A helical surface rich in leucine, methionine and alanine poses a problem of fit. Its side chains offer few hydrogen bonds, so a binder has to bury them while also accommodating the polar residues scattered among them. Here that surface belongs to a DUF3077 domain-containing protein from the Pseudomonas syringae group.

Target sequence: MIDQESHMLKIVPDLPLFSANPNISHEDALMHASDLLRCAMTSAAEFSDSMTGTQRDMTLSIMHLVEMAKVMIDSTIDNPQAP

Starting minibinder, 94 residues: DDDDDDKKVLATIARAIATQFDQMYDEFAENDPDMAEALKEIAKQVLDAFTAYVDVVDDDDDDDDDDDDDLDELLLDAVRVLQSLFDKFYSASD

Modelled complex:
């Protein structure tokens, strides 16, 4: 039953979050991706705070992996030089 | 810092994230459905971030499309794994 109301993930904001901005430079788009990862880390940290034991450890592991991905994306922003 | 090596590491990280989400969702779906829903929201944010990154990197390399095909496939596969995971979450517990 994939047509249920739960299938409609309501992206409540009236406007697209990042892909609708005209004139986004590559640097600005990378910064936006980094900001999304930062938001995911914050959400994971909040989420882990309500957990204990193995579930908490696994959530914090996801947060750490997301942080590593964010560091690599940030490195791309800091070195914008063409290859 | 080689750009090709960075893309390989990022793809590996994305797949590790997807594996962790899948394991946690299976545990939460049976024991704590509210937590499973919250986990879906975090997975969506991660999926959106990786999708945005791939779109930017793909547009940036006009002349290098052929040279970067293997690396783009690794990143695309990682994003597709996250998308499949999201579809699995959506269709309820397995």
């Amino acid at each position: 039953m994939i047509d249920q109301e739960s299938h409609m993930l309501k992206i409540v904001p009236d406007l697209p979050l990042f892909s609708a901005n005209p004139n986004i430079s590559h640097e600005d788009a990378l910064m936006h991706a980094s900001d999304l990862l930062r938001c995911a880390m914050t959400s994971a940290a909040e989420f882990s705070d309500s957990m204990t034991g193995t579930q908490r450890d696994m959530t914090l592991s996801i947060m750490h992996l997301v942080e590593m991905a964010k560091v690599m994306i940030d490195s791309t922003i800091d070195n914008p030089q063409a290859p | 810092d080689d750009d090709d090596d960075d893309k390989k590491v990022l793809a590996t990280i994305a797949r590790a994230i997807a594996t962790q989400f899948d394991q946690m969702y299976d545990e939460f779906a049976e024991n704590d459905p509210d937590m499973a829903e919250a986990l879906k929201e975090i997975a969506k944010q991660v999926l959106d971030a990786f999708t945005a990154y791939v779109d930017v990197v793909d547009d940036d390399d006009d002349d290098d499309d052929d040279d970067d095909d293997d690396l783009d496939e690794l990143l695309l596969d990682a994003v597709r794994v996250l998308q499949s995971l999201f579809d699995k979450f959506y269709s309820a517990s397995d």

All structures here are modelled, and all effects on binding are predicted from them, not measured. Each mutant is made from and compared with the baseline, the best design so far. Substitutions are always in the binder, whose first two helices lie against the target.

Y90V replaces a tyrosine on helix 3 that has no lasting contact with the target. The mutant is predicted to bind better and becomes the baseline. Valine makes no lasting contact either, so the interface offers no explanation.

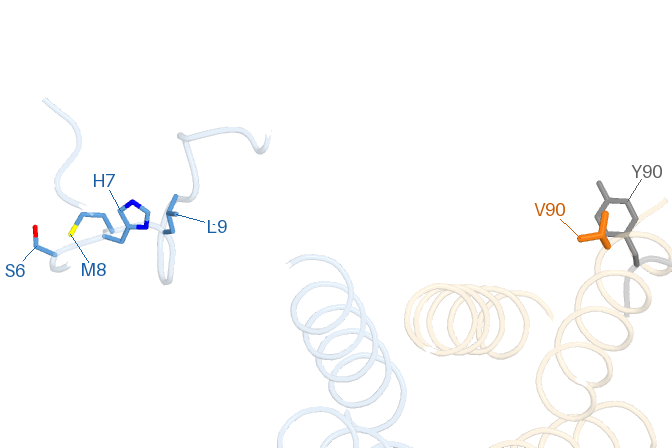
Y90V with target S6, H7, M8 and L9, showing the old side chain in gray, the new in orange and target residues in blue. Throughout, dashed lines are the polar contacts of just the one model drawn; a bond that most other predictions lack is treated as absent in the text.

F21W and Y53F alter two aromatics: F21 on helix 1 rests on target I62, and Y53 on helix 2 meets target L30 and I73. Predicted binding is worse, and both are dropped. The model cannot place this mutant reliably. Tryptophan may be too bulky, or the tyrosine hydroxyl may matter.

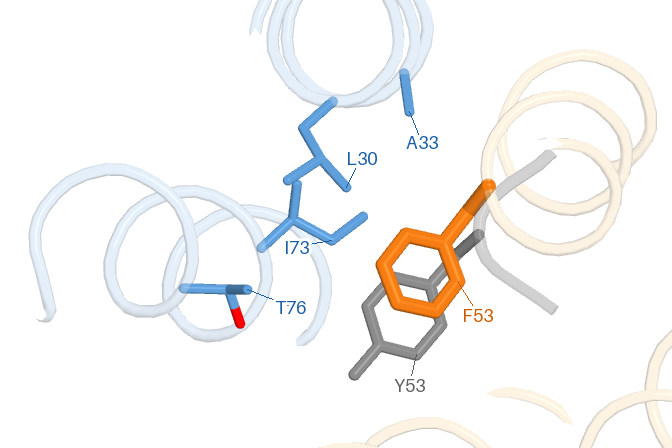
Y53F beside target L30, A33, I73 and T76.

F21Y adds a hydroxyl to the ring on target I62, while A49R replaces a helix 2 alanine nestled against target A33, L36 and L37. By the model, this pair is far less likely to bind, so the baseline stands. No convincing pose emerges, plausibly because a long, charged arginine cannot fit where a methyl group sat.

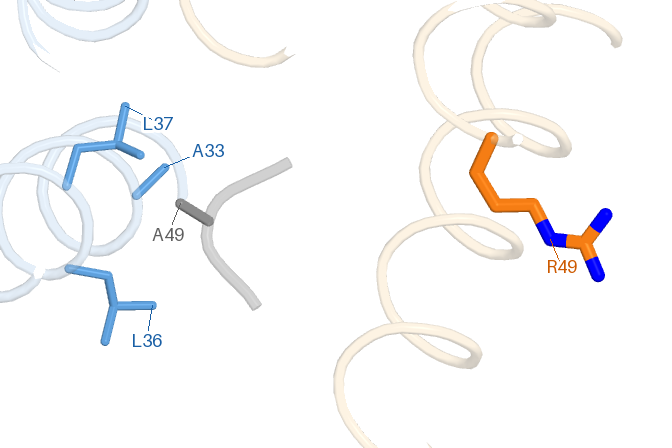
A49R overlaid on the baseline pose, with target A33, L36 and L37.

I13E changes a helix 1 isoleucine lying on target L65, M68 and A69, and A49S changes the alanine facing target A33, L36 and L37. The mutant is predicted to bind far worse and is discarded. Its placement is uncertain, but both substitutions would bury polar groups among hydrophobic ones, a likely cost.

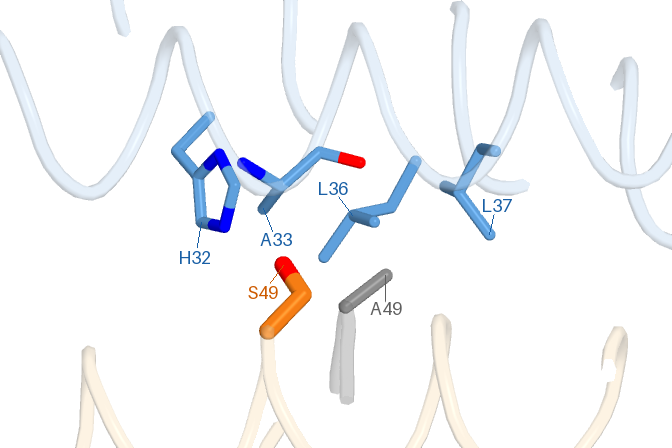
A49S overlaid on the baseline pose, with target H32, A33, L36 and L37.

M24L and K35's introduction by M35K remove two methionines, one on helix 1 touching target M58, the other on helix 2 touching target M51 and Q55. The model finds binding far more likely, and both are kept. L24 meets target Q55, M58 and T59, while K35 lies along target F47, S50 and M51 and hydrogen bonds to the S50 backbone. Binder F28 gains target F47 and M51, and binder L39 also reaches F47. The whole patch seems to fit more closely, though neither substitution can take sole credit.

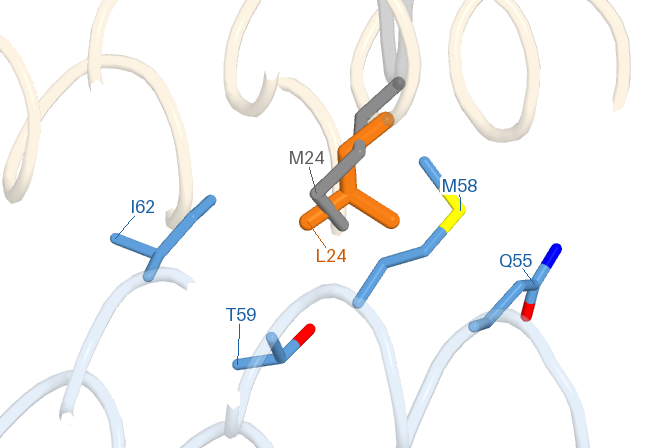
M24L among target Q55, M58, T59 and I62.

On helix 2, L39V shortens the leucine on target F47, and D60I replaces an aspartate with no regular partner. Predicted binding improves, making this the baseline. V39 still touches F47, and I60 leans on target H26. Binder L24 trades target Q55 for I62, and binder E27 picks up target M58. Extending the interface to H26 may be what helps.

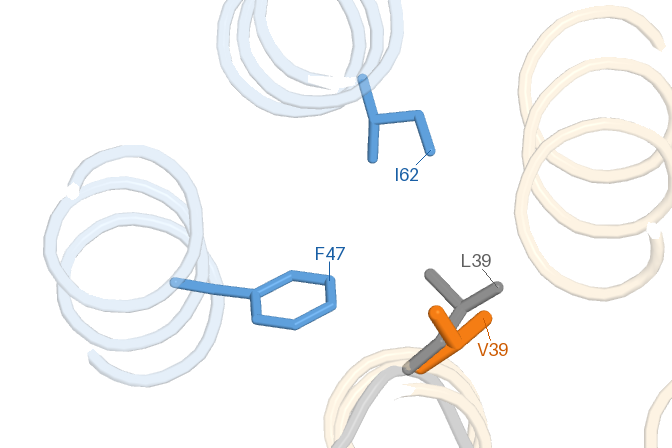
L39V with target F47 and I62.

D55N on helix 2 and F89I on helix 3 change residues that do not consistently reach the target. The mutant is less likely to bind, by the model, and is set aside. N55 only grazes target V12 and P13, and I89 stays out of contact, leaving the loss unexplained.

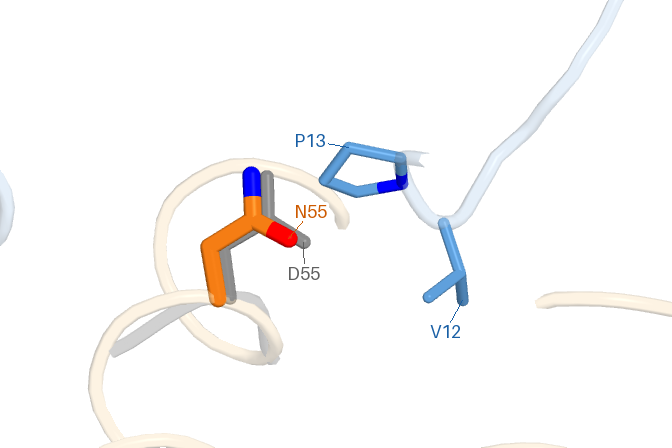
D55N near target V12 and P13, with the old binder overlaid on the new pose.

I13L reshapes the side chain on target L65, M68 and A69, and A49V enlarges the one on target A33, L36 and L37. Binding is predicted to be far worse, and neither is retained. There is no dependable pose to inspect. Both residues remain hydrophobic, which points to shape. Position 49 may only suit alanine, although each replacement there came with another substitution.

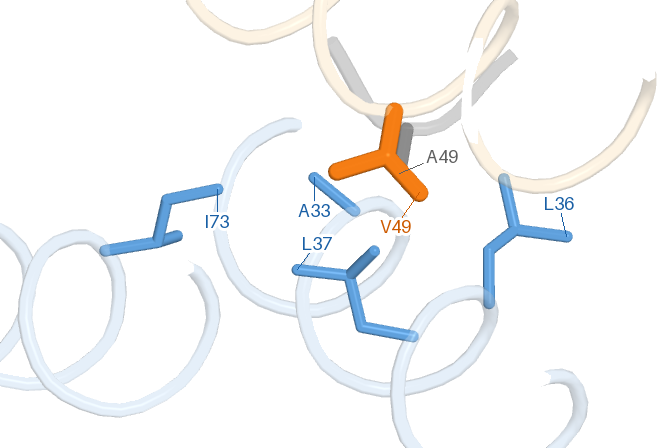
A49V overlaid on the baseline pose, with target A33, L36, L37 and I73.

On helix 1, D3N changes an aspartate without a stable contact, and L24F changes the leucine on target M58, T59 and I62. The model expects worse binding, so the baseline holds. N3 brushes target P83. F24 keeps M58 but turns to target F47, M51 and Q55, and binder E27 loses its hold on target Q55 and M58. Despite new contacts elsewhere, the ring probably disturbs a patch that leucine fits.

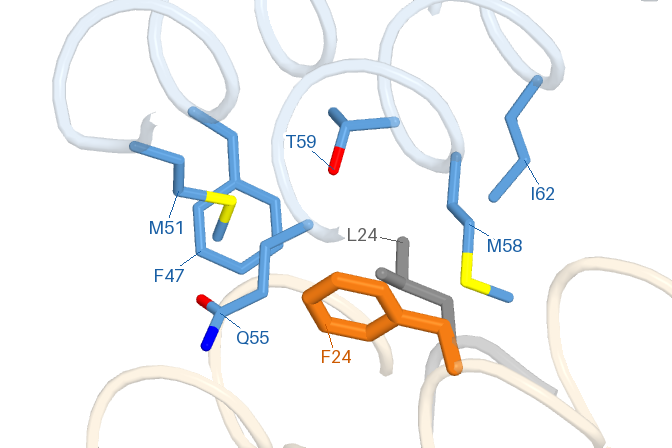
L24F with target F47, M51, Q55, M58, T59 and I62.

E27Q neutralizes a helix 1 glutamate that hydrogen bonds to target Q55 and touches M58, while K35L replaces the lysine on target F47 and S50. This pair is predicted to bind worse and is dropped. Q27 scarcely reaches M58, L35 touches only target M51, and binder L24 loses target I62. Long side chains with charged tips may suit this partly polar edge.

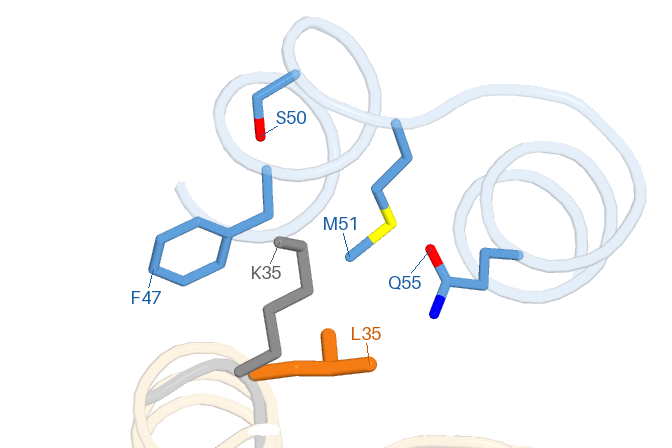
K35L beside target F47, S50, M51 and Q55.

F21L removes the ring on target I62, and Q45L replaces a helix 2 glutamine against target C39 and A40. By the model the mutant is more likely to bind, and it becomes the baseline. Both leucines keep their predecessors' partners, though binder I42 loses target F47. Contacts alone do not explain the gain, but leucine may be cheaper to bury than glutamine.

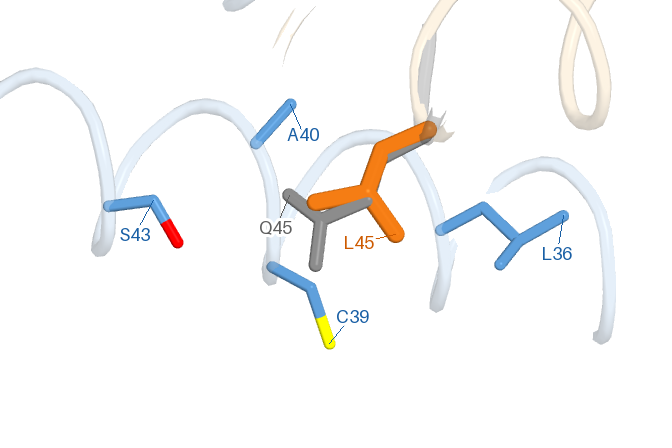
Q45L with target L36, C39, A40 and S43.

L10H and F28Q put polar groups on helix 1, where L10 touches target A69, M72 and I73, and F28 touches target F47, M51 and Q55. The prediction is for worse binding, and both are left behind. H10 loses A69, and Q28 loses F47. Q28 forms a hydrogen bond to target Q55, but binder E27 loses its own, so there is probably little to repay the lost hydrophobic packing.

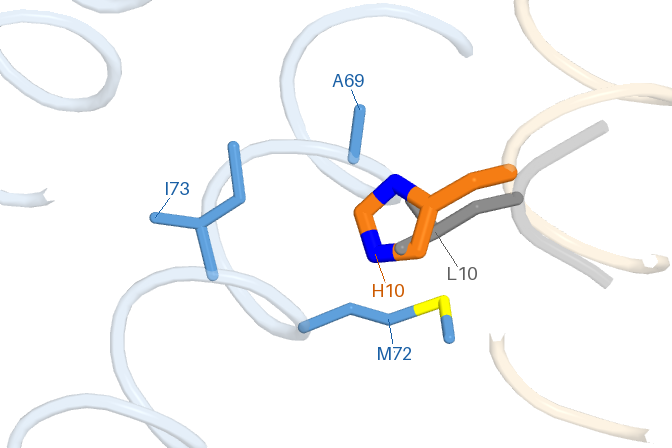
L10H against target A69, M72 and I73.

A38F and L45F add rings to helix 2, where A38 meets target F47 and L45 meets target C39 and A40. Binding becomes less likely, by the model, and the baseline stays. F38 adds target S43 and F45 adds target L36, while binder E27 loses target M58. The extra bulk may keep the helices from settling together.

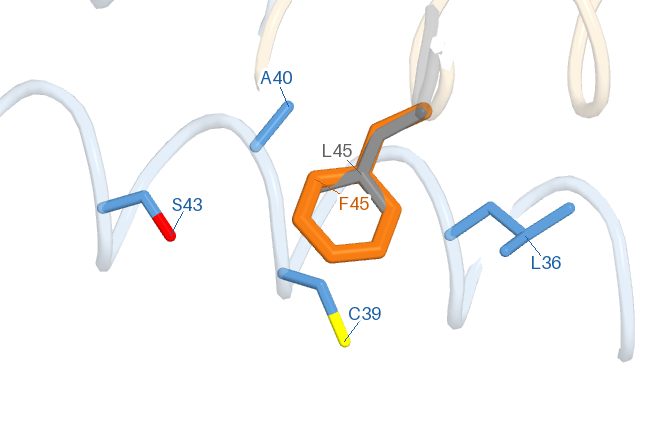
L45F with target L36, C39, A40 and S43.

Further along helix 2, A52R replaces an alanine that skims target A29 and A33, and V56M a valine on target H26 and L30. The mutant is predicted to bind worse and is not kept. R52 hydrogen bonds to target H32, and M56 adds target A29. These gains do not account for the result, though fixing two flexible side chains in place may be costly.

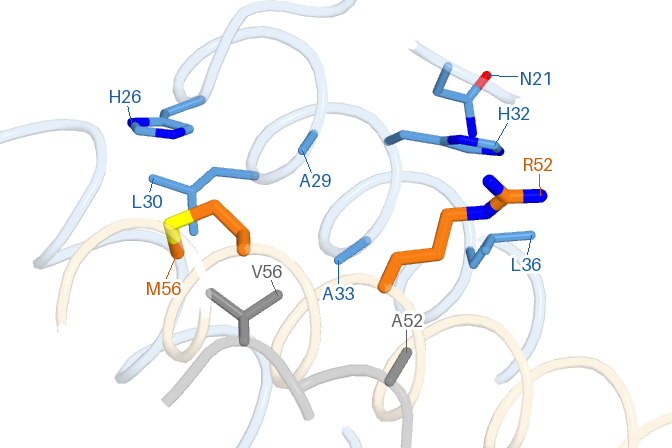
V56M and A52R with target residues including H26, A29, L30 and H32.

F86Y adds a hydroxyl to a helix 3 residue away from the interface. Predicted binding is essentially unchanged, and the baseline keeps phenylalanine. Tyrosine also finds no target partner, which fits a neutral result.

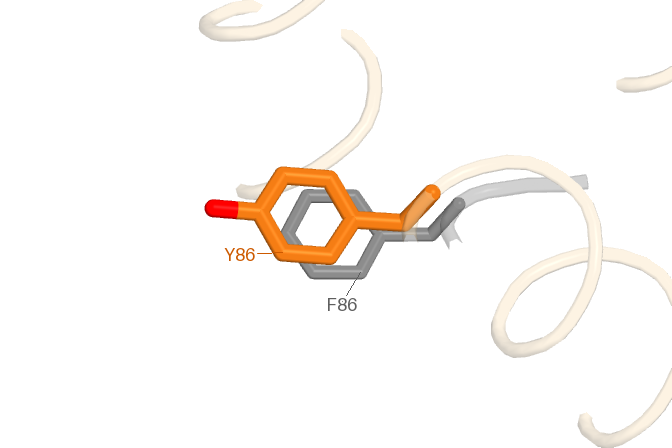
F86Y, with no target residue near enough to draw.

At the start of helix 1, D2R replaces an aspartate with no persistent contact, and D6I one resting on target M72. The model predicts better binding, and both are kept. R2 hydrogen bonds to the backbone of target S75, and I6 covers target M72 and T76. Isoleucine is probably a better neighbor for methionine than a carboxylate is, though either substitution could drive the gain.

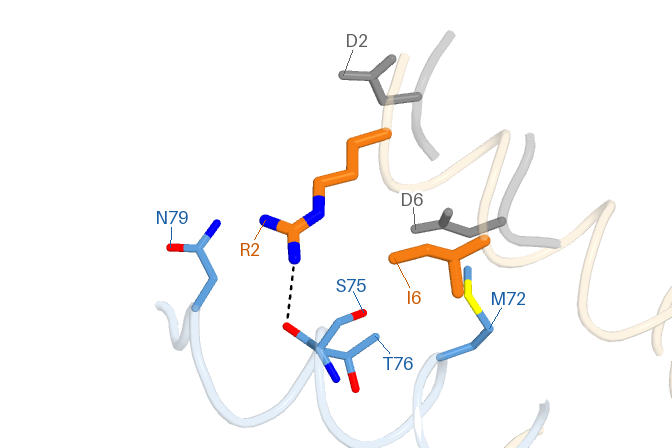
D6I and D2R with target M72, S75, T76 and N79.

This mutant is the best overall and is predicted to bind far better than the start. It carries D2R, D6I, F21L, M24L, M35K, L39V, Q45L, D60I and Y90V.

Final sequence: DRDDDIKKVLATIARAIATQLDQLYDEFAENDPDKAEAVKEIAKLVLDAFTAYVDVVDDIDDDDDDDDDDLDELLLDAVRVLQSLFDKFVSASD

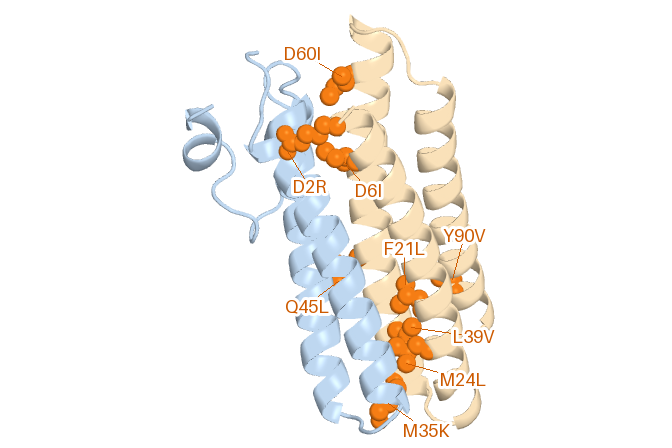
The final complex, with the target pale blue, the binder pale orange and side chains changed from the start as orange spheres.

The predictions favor a long, closely fitted hydrophobic face built from two helices. On helix 1, aliphatic side chains at 6, 10, 13, 17, 21 and 24 follow the target from T76 back to M58, and an aromatic at 28 meets target F47 and M51. On helix 2, A38, V39 and I42 gather around target F47, L45 covers target C39 and A40, and small A49 sits against target A33, L36 and L37. Binder Y53, V56 and I60 carry the face on to target L30 and H26.

Charge is favored at the edges, with binder R2 by target S75, E27 by target Q55 and K35 by target S50. Since most substitutions came in pairs, the warnings are tentative: avoid polar residues at binder positions 10, 13 and 28, extra bulk at 21, 24, 38 and 45, and even conservative changes to I13 and A49 together.